# Reshaping a minibinder against a Rieske domain-containing protein

The starting design is an 80-residue minibinder that lays its first strand alongside a strand of the target, a Rieske domain-containing protein, and rests its first helix against a target helix.

Target sequence: MSDRRCPAAHLDDPTVCGGPVVVTVLDRFNAGADGCEHHGARLLASLDGGRIYPLPDAPPGASIRVFKAAASIRPFCWLDGPRTAPSQLSRAENHTQSGR

Starting binder: GPPEARVAIFREEEGVYAIELRDADGNLYEIEIDDEQLDAIPEAFDVDAITSADDLQAIVDYLRAEGLDEDLEIVNLTRN

Co-folded model of the target and the binder:
Amino acid sequence: MSDRRCPAAHLDDPTVCGGPVVVTVLDRFNAGADGCEHHGARLLASLDGGRIYPLPDAPPGASIRVFKAAASIRPFCWLDGPRTAPSQLSRAENHTQSGR
Amino acid sequence: GPPEARVAIFREEEGVYAIELRDADGNLYEIEIDDEQLDAIPEAFDVDAITSADDLQAIVDYLRAEGLDEDLEIVNLTRN
């Protein structure tokens, strides 16, 4: 069997897929990838203005589950990098900094 | 047959999120919600099964029942 991961899994992201491919994640220019819930959330967290759609065979709630999960993920979480600007933090972290 | 309608979820700007439906007739409908409203929608709510504006209204009705109806309306964005 191939060890291929879903298209949303970044090459430098070492994590395995969290299930089947269930969502489409697009940036504001309609570029993107299909992904499992795990890698879909990590990709969505890394896009500015990202959109998520469920694939036709997705389990109920896949898109909202991924969208909510992405809120706690820092952009490009698999890379070392500075965490000093709002664009480098998760949405949940930015919300907390603005006073809850 | 293949699905005729699609629902997208996205962030329009800081603290403003959209749930957007393109129905089978090509009409585009949207609700805009804040962080509190988004968090209140349970993960088990079948957002992905929304195929019509009436189904999208169900989210509005749920949020109103929870007392979270601030600035909540369905907007028709169809331009063609």
């Amino acid at each position: 069997m191939s060890d291929r991961r879903c298209p949303a899994a970044h090459l430098d992201d070492p994590t395995v897929c969290g299930g089947p491919v269930v969502v489409t994640v697009l940036d504001r220019f309609n570029a993107g990838a299909d992904g499992c819930e795990h890698h879909g959330a990590r990709l969505l967290a890394s896009l500015d203005g990202g959109r998520i759609y469920p694939l036709p065979d997705a389990p109920p709630g896949a898109s909202i589950r991924v969208f909510k999960a992405a809120a706690s993920i820092r952009p490009f979480c698999w890379l070392d990098g500075p965490r000093t600007a709002p664009s480098q933090l998760s949405r949940a972290e930015n919300h907390t900094q603005s006073g809850r | 047959g293949p699905p005729e309608a699609r629902v997208a979820i996205f962030r329009e700007e800081e603290g403003v999120y959209a749930i957007e439906l393109r129905d089978a007739d090509g009409n585009l409908y949207e609700i805009e919600i804040d962080d509190e409203q988004l968090d209140a929608i349970p993960e088990a709510f079948d957002v992905d099964a929304i195929t019509s504006a009436d189904d999208l209204q169900a989210i509005v009705d749920y949020l109103r029942a929870e007392g979270l109806d601030e600035d909540l309306e369905i907007v028709n964005l169809t331009r063609n």

Binder I9 forms a backbone-to-backbone hydrogen bond with target I52 and packs against target I52, S63, I64 and F67. Nearby, binder R6 and A8 lie on target Y53, while binder D46 and D48 meet the target loop around P60 and G61.

All structures and effects described here come from computational prediction, not measurement. Each mutant is built from, and compared with, the working design, meaning the best one so far. Mutations always refer to the binder.

## 1. Y17N and D48H

Binder Y17 touches target F67, while D48 touches target P54 and G61 and hydrogen-bonds to target A62 and S63. In this binder, the pair is predicted to leave binding about the same, so it is not kept. N17 still meets target F67, H48 bonds to the target A58 backbone instead, and binder E20 gains a salt bridge with target R51. Gains and losses may cancel.

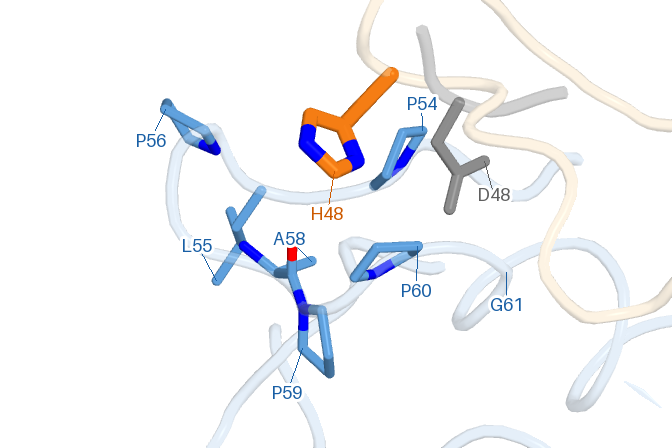
D48H beside target P54 and the A58–G61 loop, with the old side chain gray, the new one orange and target residues blue. Here and below, any dashes link polar atoms that lie close in one sampled model; the text counts only contacts that most of the models share.

## 2. R6Y, A8N, L38V and I41D

Binder R6 and A8 rest on target Y53, L38 on target F67, and I41 on target I64. Compared with the working design, these mutations produce far looser predicted binding. The binder cannot be placed reliably. A charge beside nonpolar target I64 could be costly, but no single mutation can be blamed.

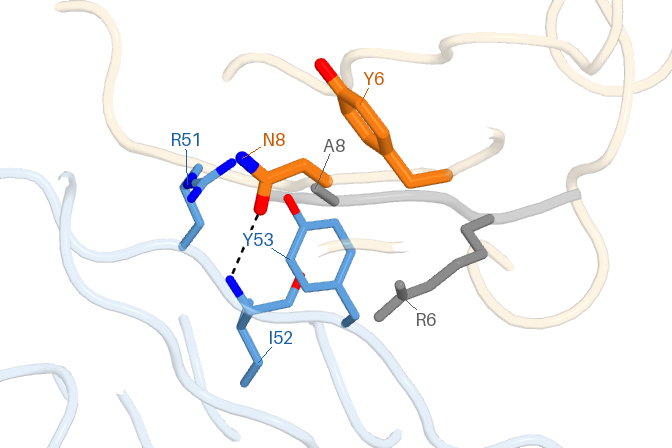
A8N and R6Y with target R51, I52 and Y53.

## 3. R6L, A8M, D39W and D48V

Binder R6 and A8 contact target Y53, the D39 backbone bonds to target K68, and D48 bonds to target A62 and S63. Against the target, this form is predicted to perform worse than the working design. L6, M8 and W39 all find packing partners, but V48 has no lasting contact. Valine's side chain cannot hydrogen-bond, a loss that may outweigh new polar contacts with target R91 and H95.

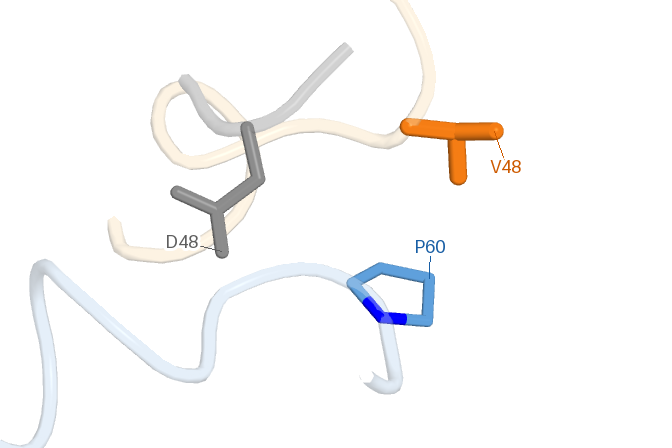
D48V near target P60, with the old binder overlaid on the new pose.

## 4. P42D

Binder P42, in the first helix, has no consistent target partner. For modelled binding, P42D is harmful. D42 touches target I64, and both it and D39 form salt bridges with target K68. However, binder L38 and D39 lose their backbone bonds to that lysine, and I41 leaves target I64. Here the new charge pairs apparently do not repay what they displace.

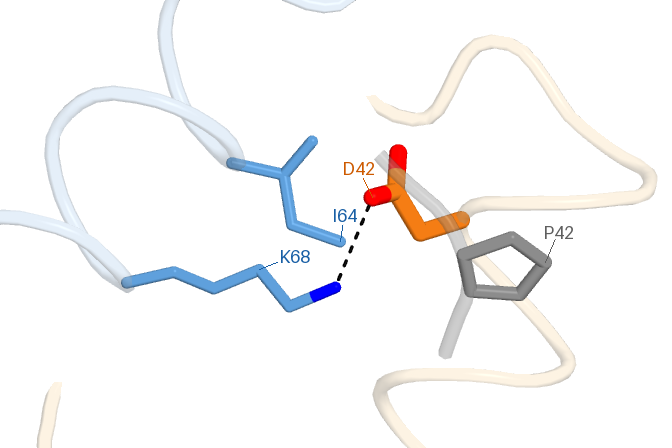
P42D with target I64 and K68.

## 5. V7M, F10L, Y17F and D39Q

Binder V7 grazes the target strand, while F10, Y17 and D39 contact target R51, F67 and K68, respectively. This mutant shows poorer predicted binding. The binder shifts, none of the new residues holds a contact, and I9 loses its backbone bond to target I52. Disturbed strand pairing is a plausible cause.

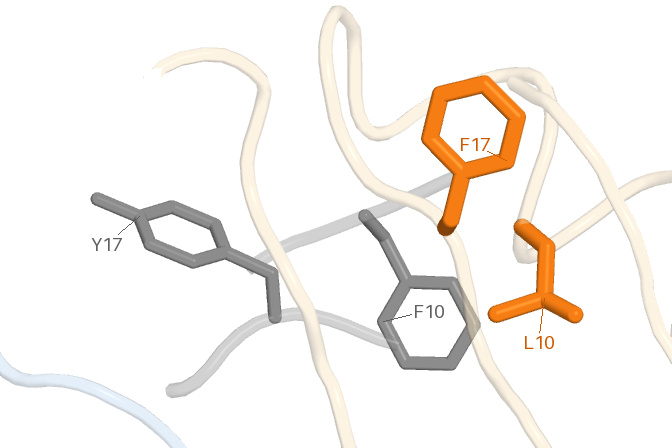
F10L and Y17F, with the old binder overlaid on the new pose and no target residue near enough to draw.

## 6. Y17N

Binder Y17, on the second strand, leans against target F67. In this binder, Y17N boosts predicted binding, and the mutant becomes the working design. The smaller asparagine keeps the same partner, so the contacts do not explain the gain. The result does suggest that D48H offset this benefit in mutant 1.

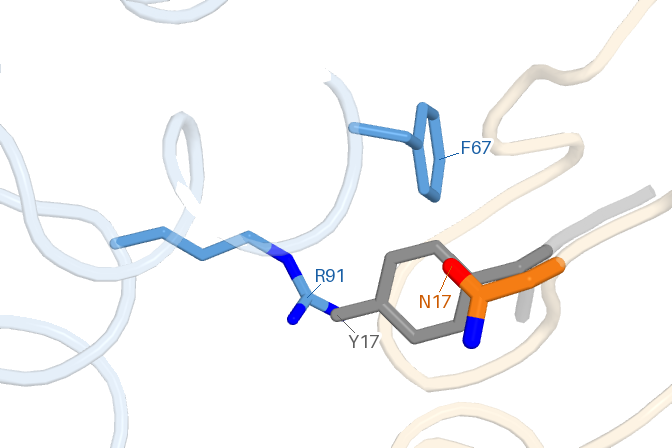
Y17N with target F67 and R91.

## 7. A8I and D48E

Binder A8 sits on target Y53, and D48 hydrogen-bonds to target A62 and S63. Relative to the working design, the pair produces looser computed binding. I8 also reaches target R51, and E48 adds a bond to the target G61 backbone. Yet binder D46 loses its own bond there, and I9 stops packing against target I52. The larger side chains may displace their neighbours.

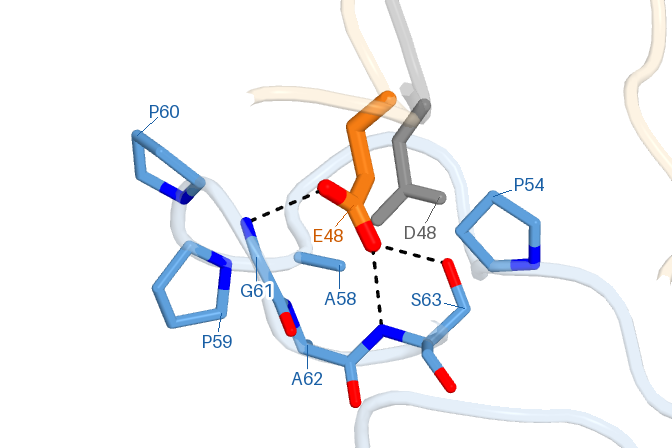
D48E with target P54 and A58 through S63.

## 8. V7I, E12V, P42D and D48N

Binder V7 brushes the target strand, E12 has no stable contact, P42 grazes target K68, and D48 bonds to target A62 and S63. This form is expected to perform better than the working design, and replaces it.

I7 now packs against target P54, D42 meets target I64 and forms a salt bridge with target K68, and N48 bonds to the target A58 backbone. V12 stays clear of the target. Binder R11, E14 and E20 gain contacts with target F67, H95 and R51, respectively. The benefit may come from this broader interface, but it belongs to the whole set: P42D alone is unfavourable in the starting design.

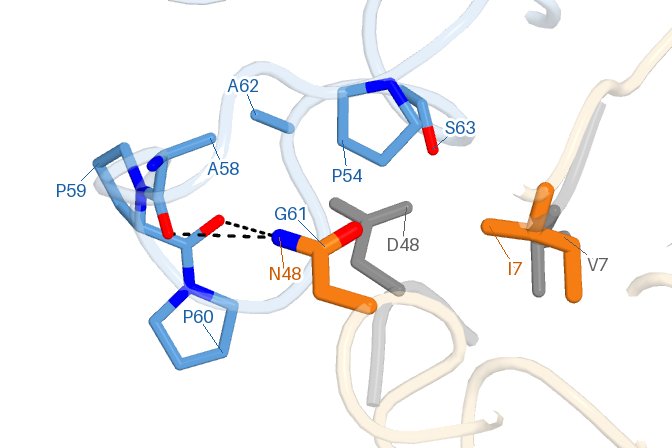
D48N and V7I with target P54 and A58 through S63.

## 9. D46N and V47I

In the binder loop, D46 touches target P60 and V47 touches target I64. For predicted binding, the pair is beneficial, and both mutations are carried forward. The partners stay the same. Isoleucine may fill the nonpolar contact more fully, and a neutral amide may sit more easily against proline, though the effects cannot be separated.

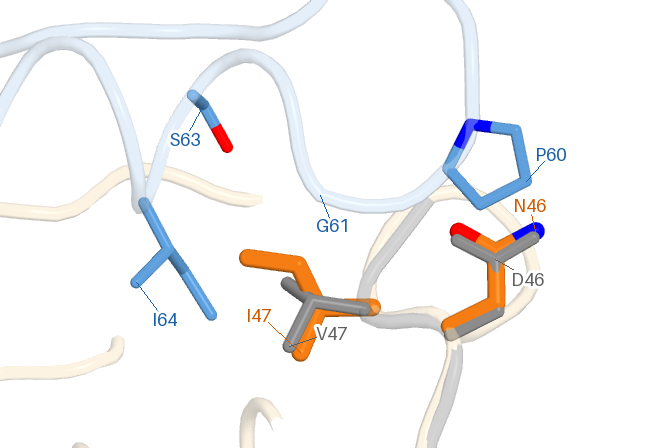
V47I and D46N with target P60, G61, S63 and I64.

## 10. F10D, N17W, L38F and D42W

Binder F10 lies on target R51, while N17, L38 and D42 together cover target I64, F67 and K68. The mutant shows much poorer modelled binding. It docks differently, with D10 bonding to target G61 through I64, W42 moving to target Y53, and W17 and F38 disengaged. The new hydrogen bonds seem a poor substitute for the earlier fit.

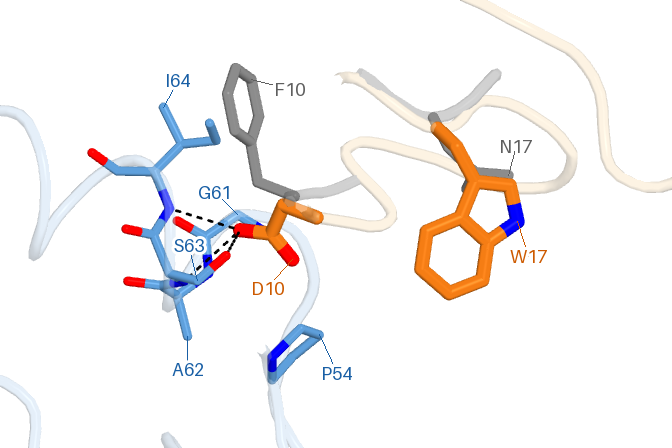
F10D and N17W with target P54 and G61 through I64, with the old binder overlaid on the new pose.

## 11. A8I and N48F

Binder A8 contacts target Y53, while N48 touches target P54 and bonds to the target A58 backbone. Together, the mutations sharply reduce predicted binding. No dependable arrangement emerges. Phenylalanine cannot supply asparagine's hydrogen bond, and added bulk at either site may prevent a close fit.

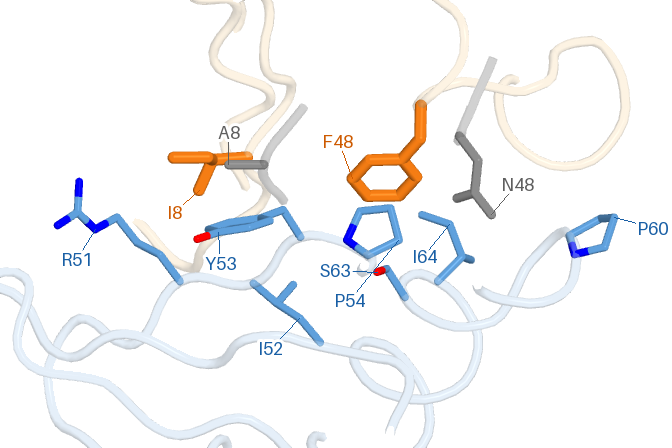
N48F and A8I with target R51 through P54, P60, S63 and I64.

## 12. A58R

The binder's own A58, in its second helix, makes no regular target contact. Compared with the working design, A58R produces roughly equivalent predicted binding and is not adopted. The arginine also finds no partner, which probably explains the lack of effect.

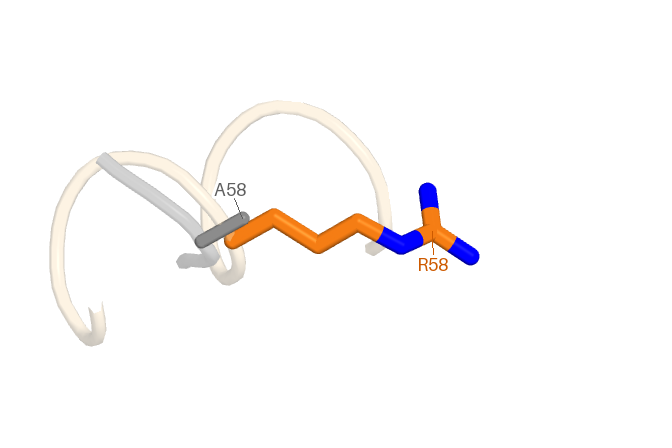
Binder A58R, with no target residue close enough to show.

## 13. R11P

Binder R11, on the first strand, packs against target F67 and R91, close to the latter's like charge. The R11P form is predicted to perform worse than the working design. Proline keeps both contacts and removes the repulsion, so contacts alone do not explain this. Its rigid ring and missing backbone NH may suit the strand poorly.

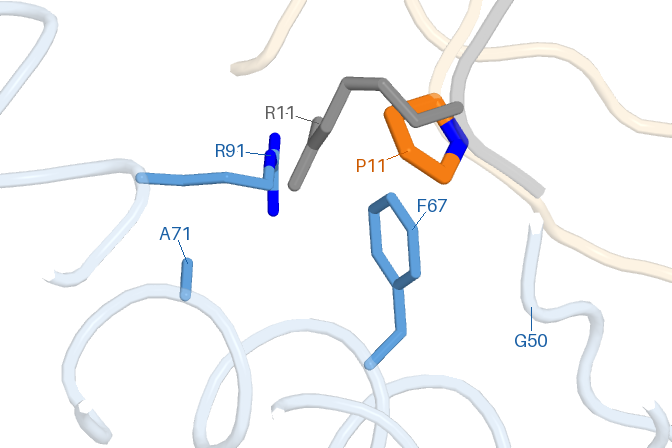
R11P with target G50, F67, A71 and R91.

## 14. Q37S

Binder Q37 lies in the first helix without engaging the target. For computed binding, Q37S is inconsequential, and glutamine stays. Serine makes no lasting contact either, consistent with a position outside the interface.

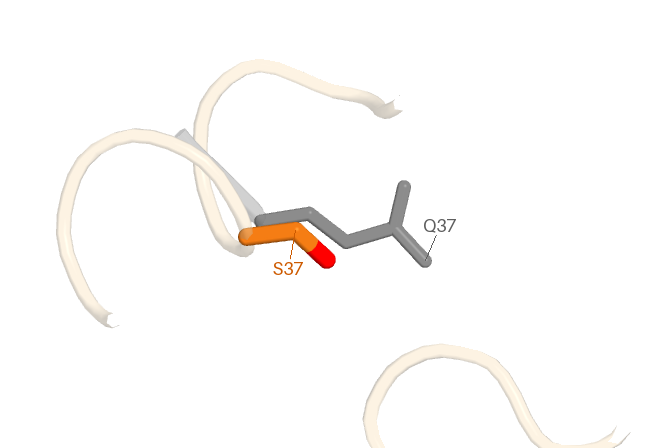
Q37S, with no target residue within drawing range.

## 15. F10S

Binder F10 rests against target R51. The F10S mutant shows far poorer predicted binding. Its placement on the target becomes uncertain. Aromatic rings can stack against arginine's flat, charged end, and this single change suggests that the ring is important to the interface, the binder's fold or both.

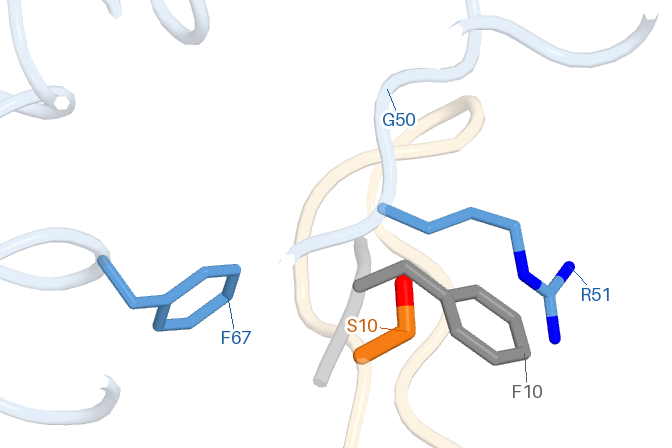
F10S overlaid on the earlier design's pose, with target G50, R51 and F67.

## 16. G15E, D42Q, I47V and N48L

Binder G15 skims target R91, D42 pairs with target K68, I47 touches target I64, and N48 bonds to target A58. In this binder, the set greatly reduces expected binding. E15 reaches target H95, Q42 trades the salt bridge for a hydrogen bond, and V47 and L48 move to target P54 and P56, respectively. Weaker polar anchoring and altered loop packing may both contribute.

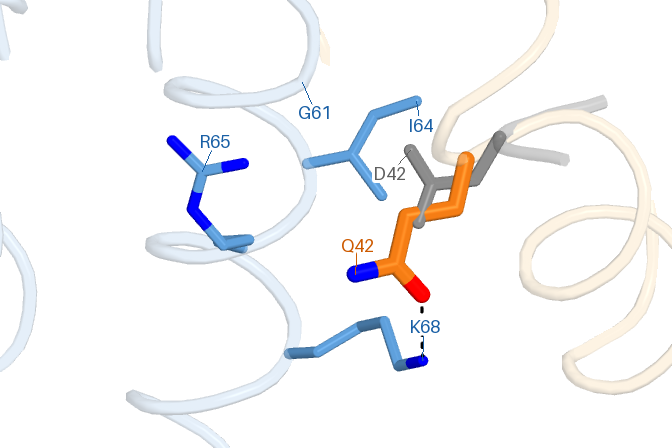
D42Q with target G61, I64, R65 and K68.

## 17. R11P and R22E

Binder R11 contacts target F67 and R91, while R22, on the second strand, has no regular partner. Set against the working design, the pair produces about equivalent modelled binding and is not retained. P11 keeps both contacts, and E22 gains none. R22E appears to offset the proline's cost, for reasons the contacts do not reveal.

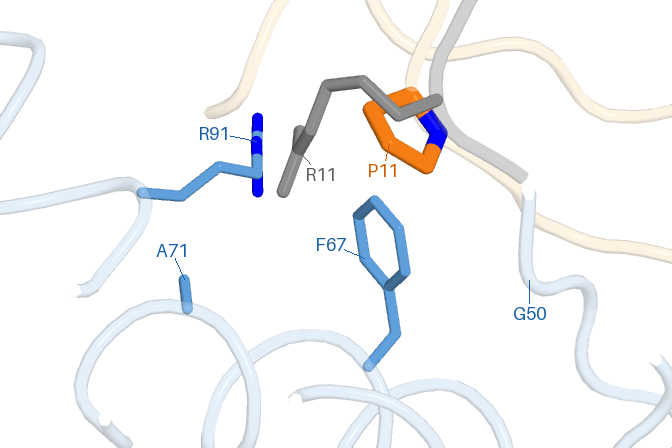
R11P beside target G50, F67, A71 and R91.

## 18. R6K

Binder R6 lies across target Y53. The R6K form is predicted to perform on a par with the working design, so arginine remains. Lysine preserves the contact, suggesting that either long, positively charged side chain can serve against this ring.

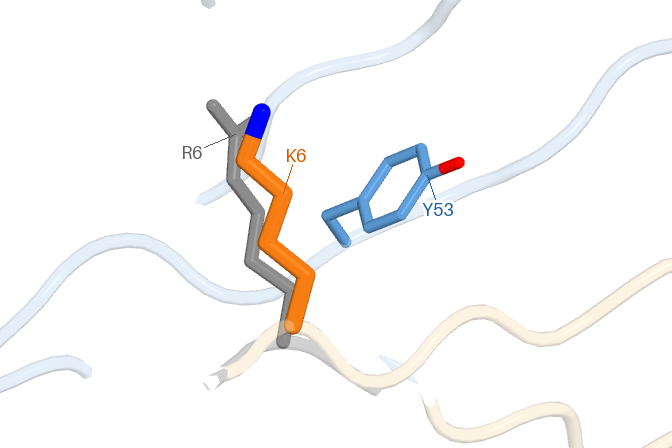
R6K with target Y53.

## 19. R11P and Q37S

Binder R11 meets target F67 and R91, whereas Q37 sits outside the interface. For predicted binding, the combination is very harmful. The binder shifts, P11 retains only target F67, and E14 loses its hydrogen bond to target H95. Although neutral alone, Q37S may make the proline harder to accommodate.

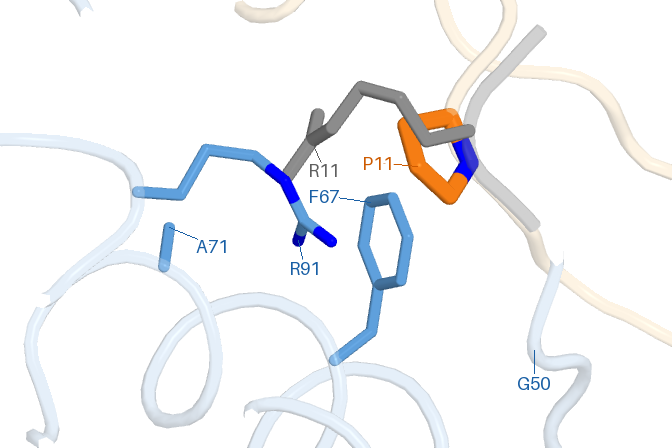
R11P shown with target G50, F67, A71 and R91.

## What this target wants from a binder

The best design overall is mutant 9, which carries V7I, E12V, Y17N, P42D, D46N, V47I and D48N. Its predicted binding is far better than that of the starting design, and its interface is modelled with confidence.

Final binder: GPPEARIAIFRVEEGVNAIELRDADGNLYEIEIDDEQLDAIDEAFNINAITSADDLQAIVDYLRAEGLDEDLEIVNLTRN

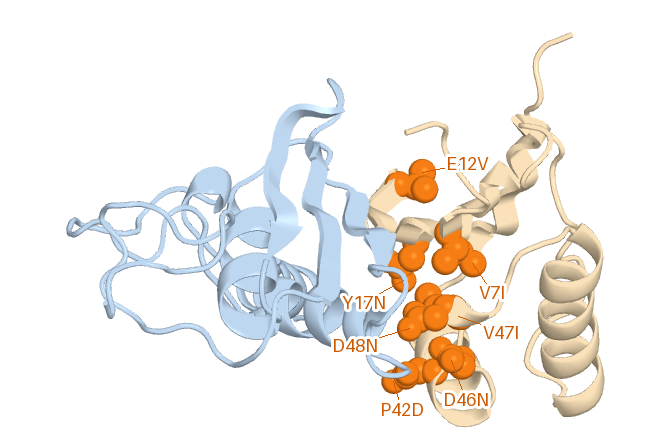
The final complex, with the target pale blue, the binder pale orange and side chains that differ from the start as orange spheres.

The predictions favour a binder strand paired with target I52 through the I9 backbone, with nonpolar I7, A8 and I9 against target P54, Y53 and the I64–F67 patch, respectively. They favour aromatic F10 and acidic E20 beside target R51, and accept arginine or lysine at binder position 6. At binder position 17, asparagine is preferred to tyrosine.

The favoured design also covers target I64 with hydrophobic L38 and I47, meets target K68 with acidic D39 and D42, and hydrogen-bonds to target H95 through E14. Neutral, polar N46 and N48 face the target loop. Support for these choices is less direct, because it comes from modelled contacts and combined mutations.

The predictions argue against removing the ring of binder F10 or placing proline at position 11, whose cost depends on the accompanying mutations. Larger residues at binder position 8 and hydrophobic ones at 48 appear only in unfavourable combinations, so the safer choices are a small side chain at the former and a hydrogen-bonding amide at the latter.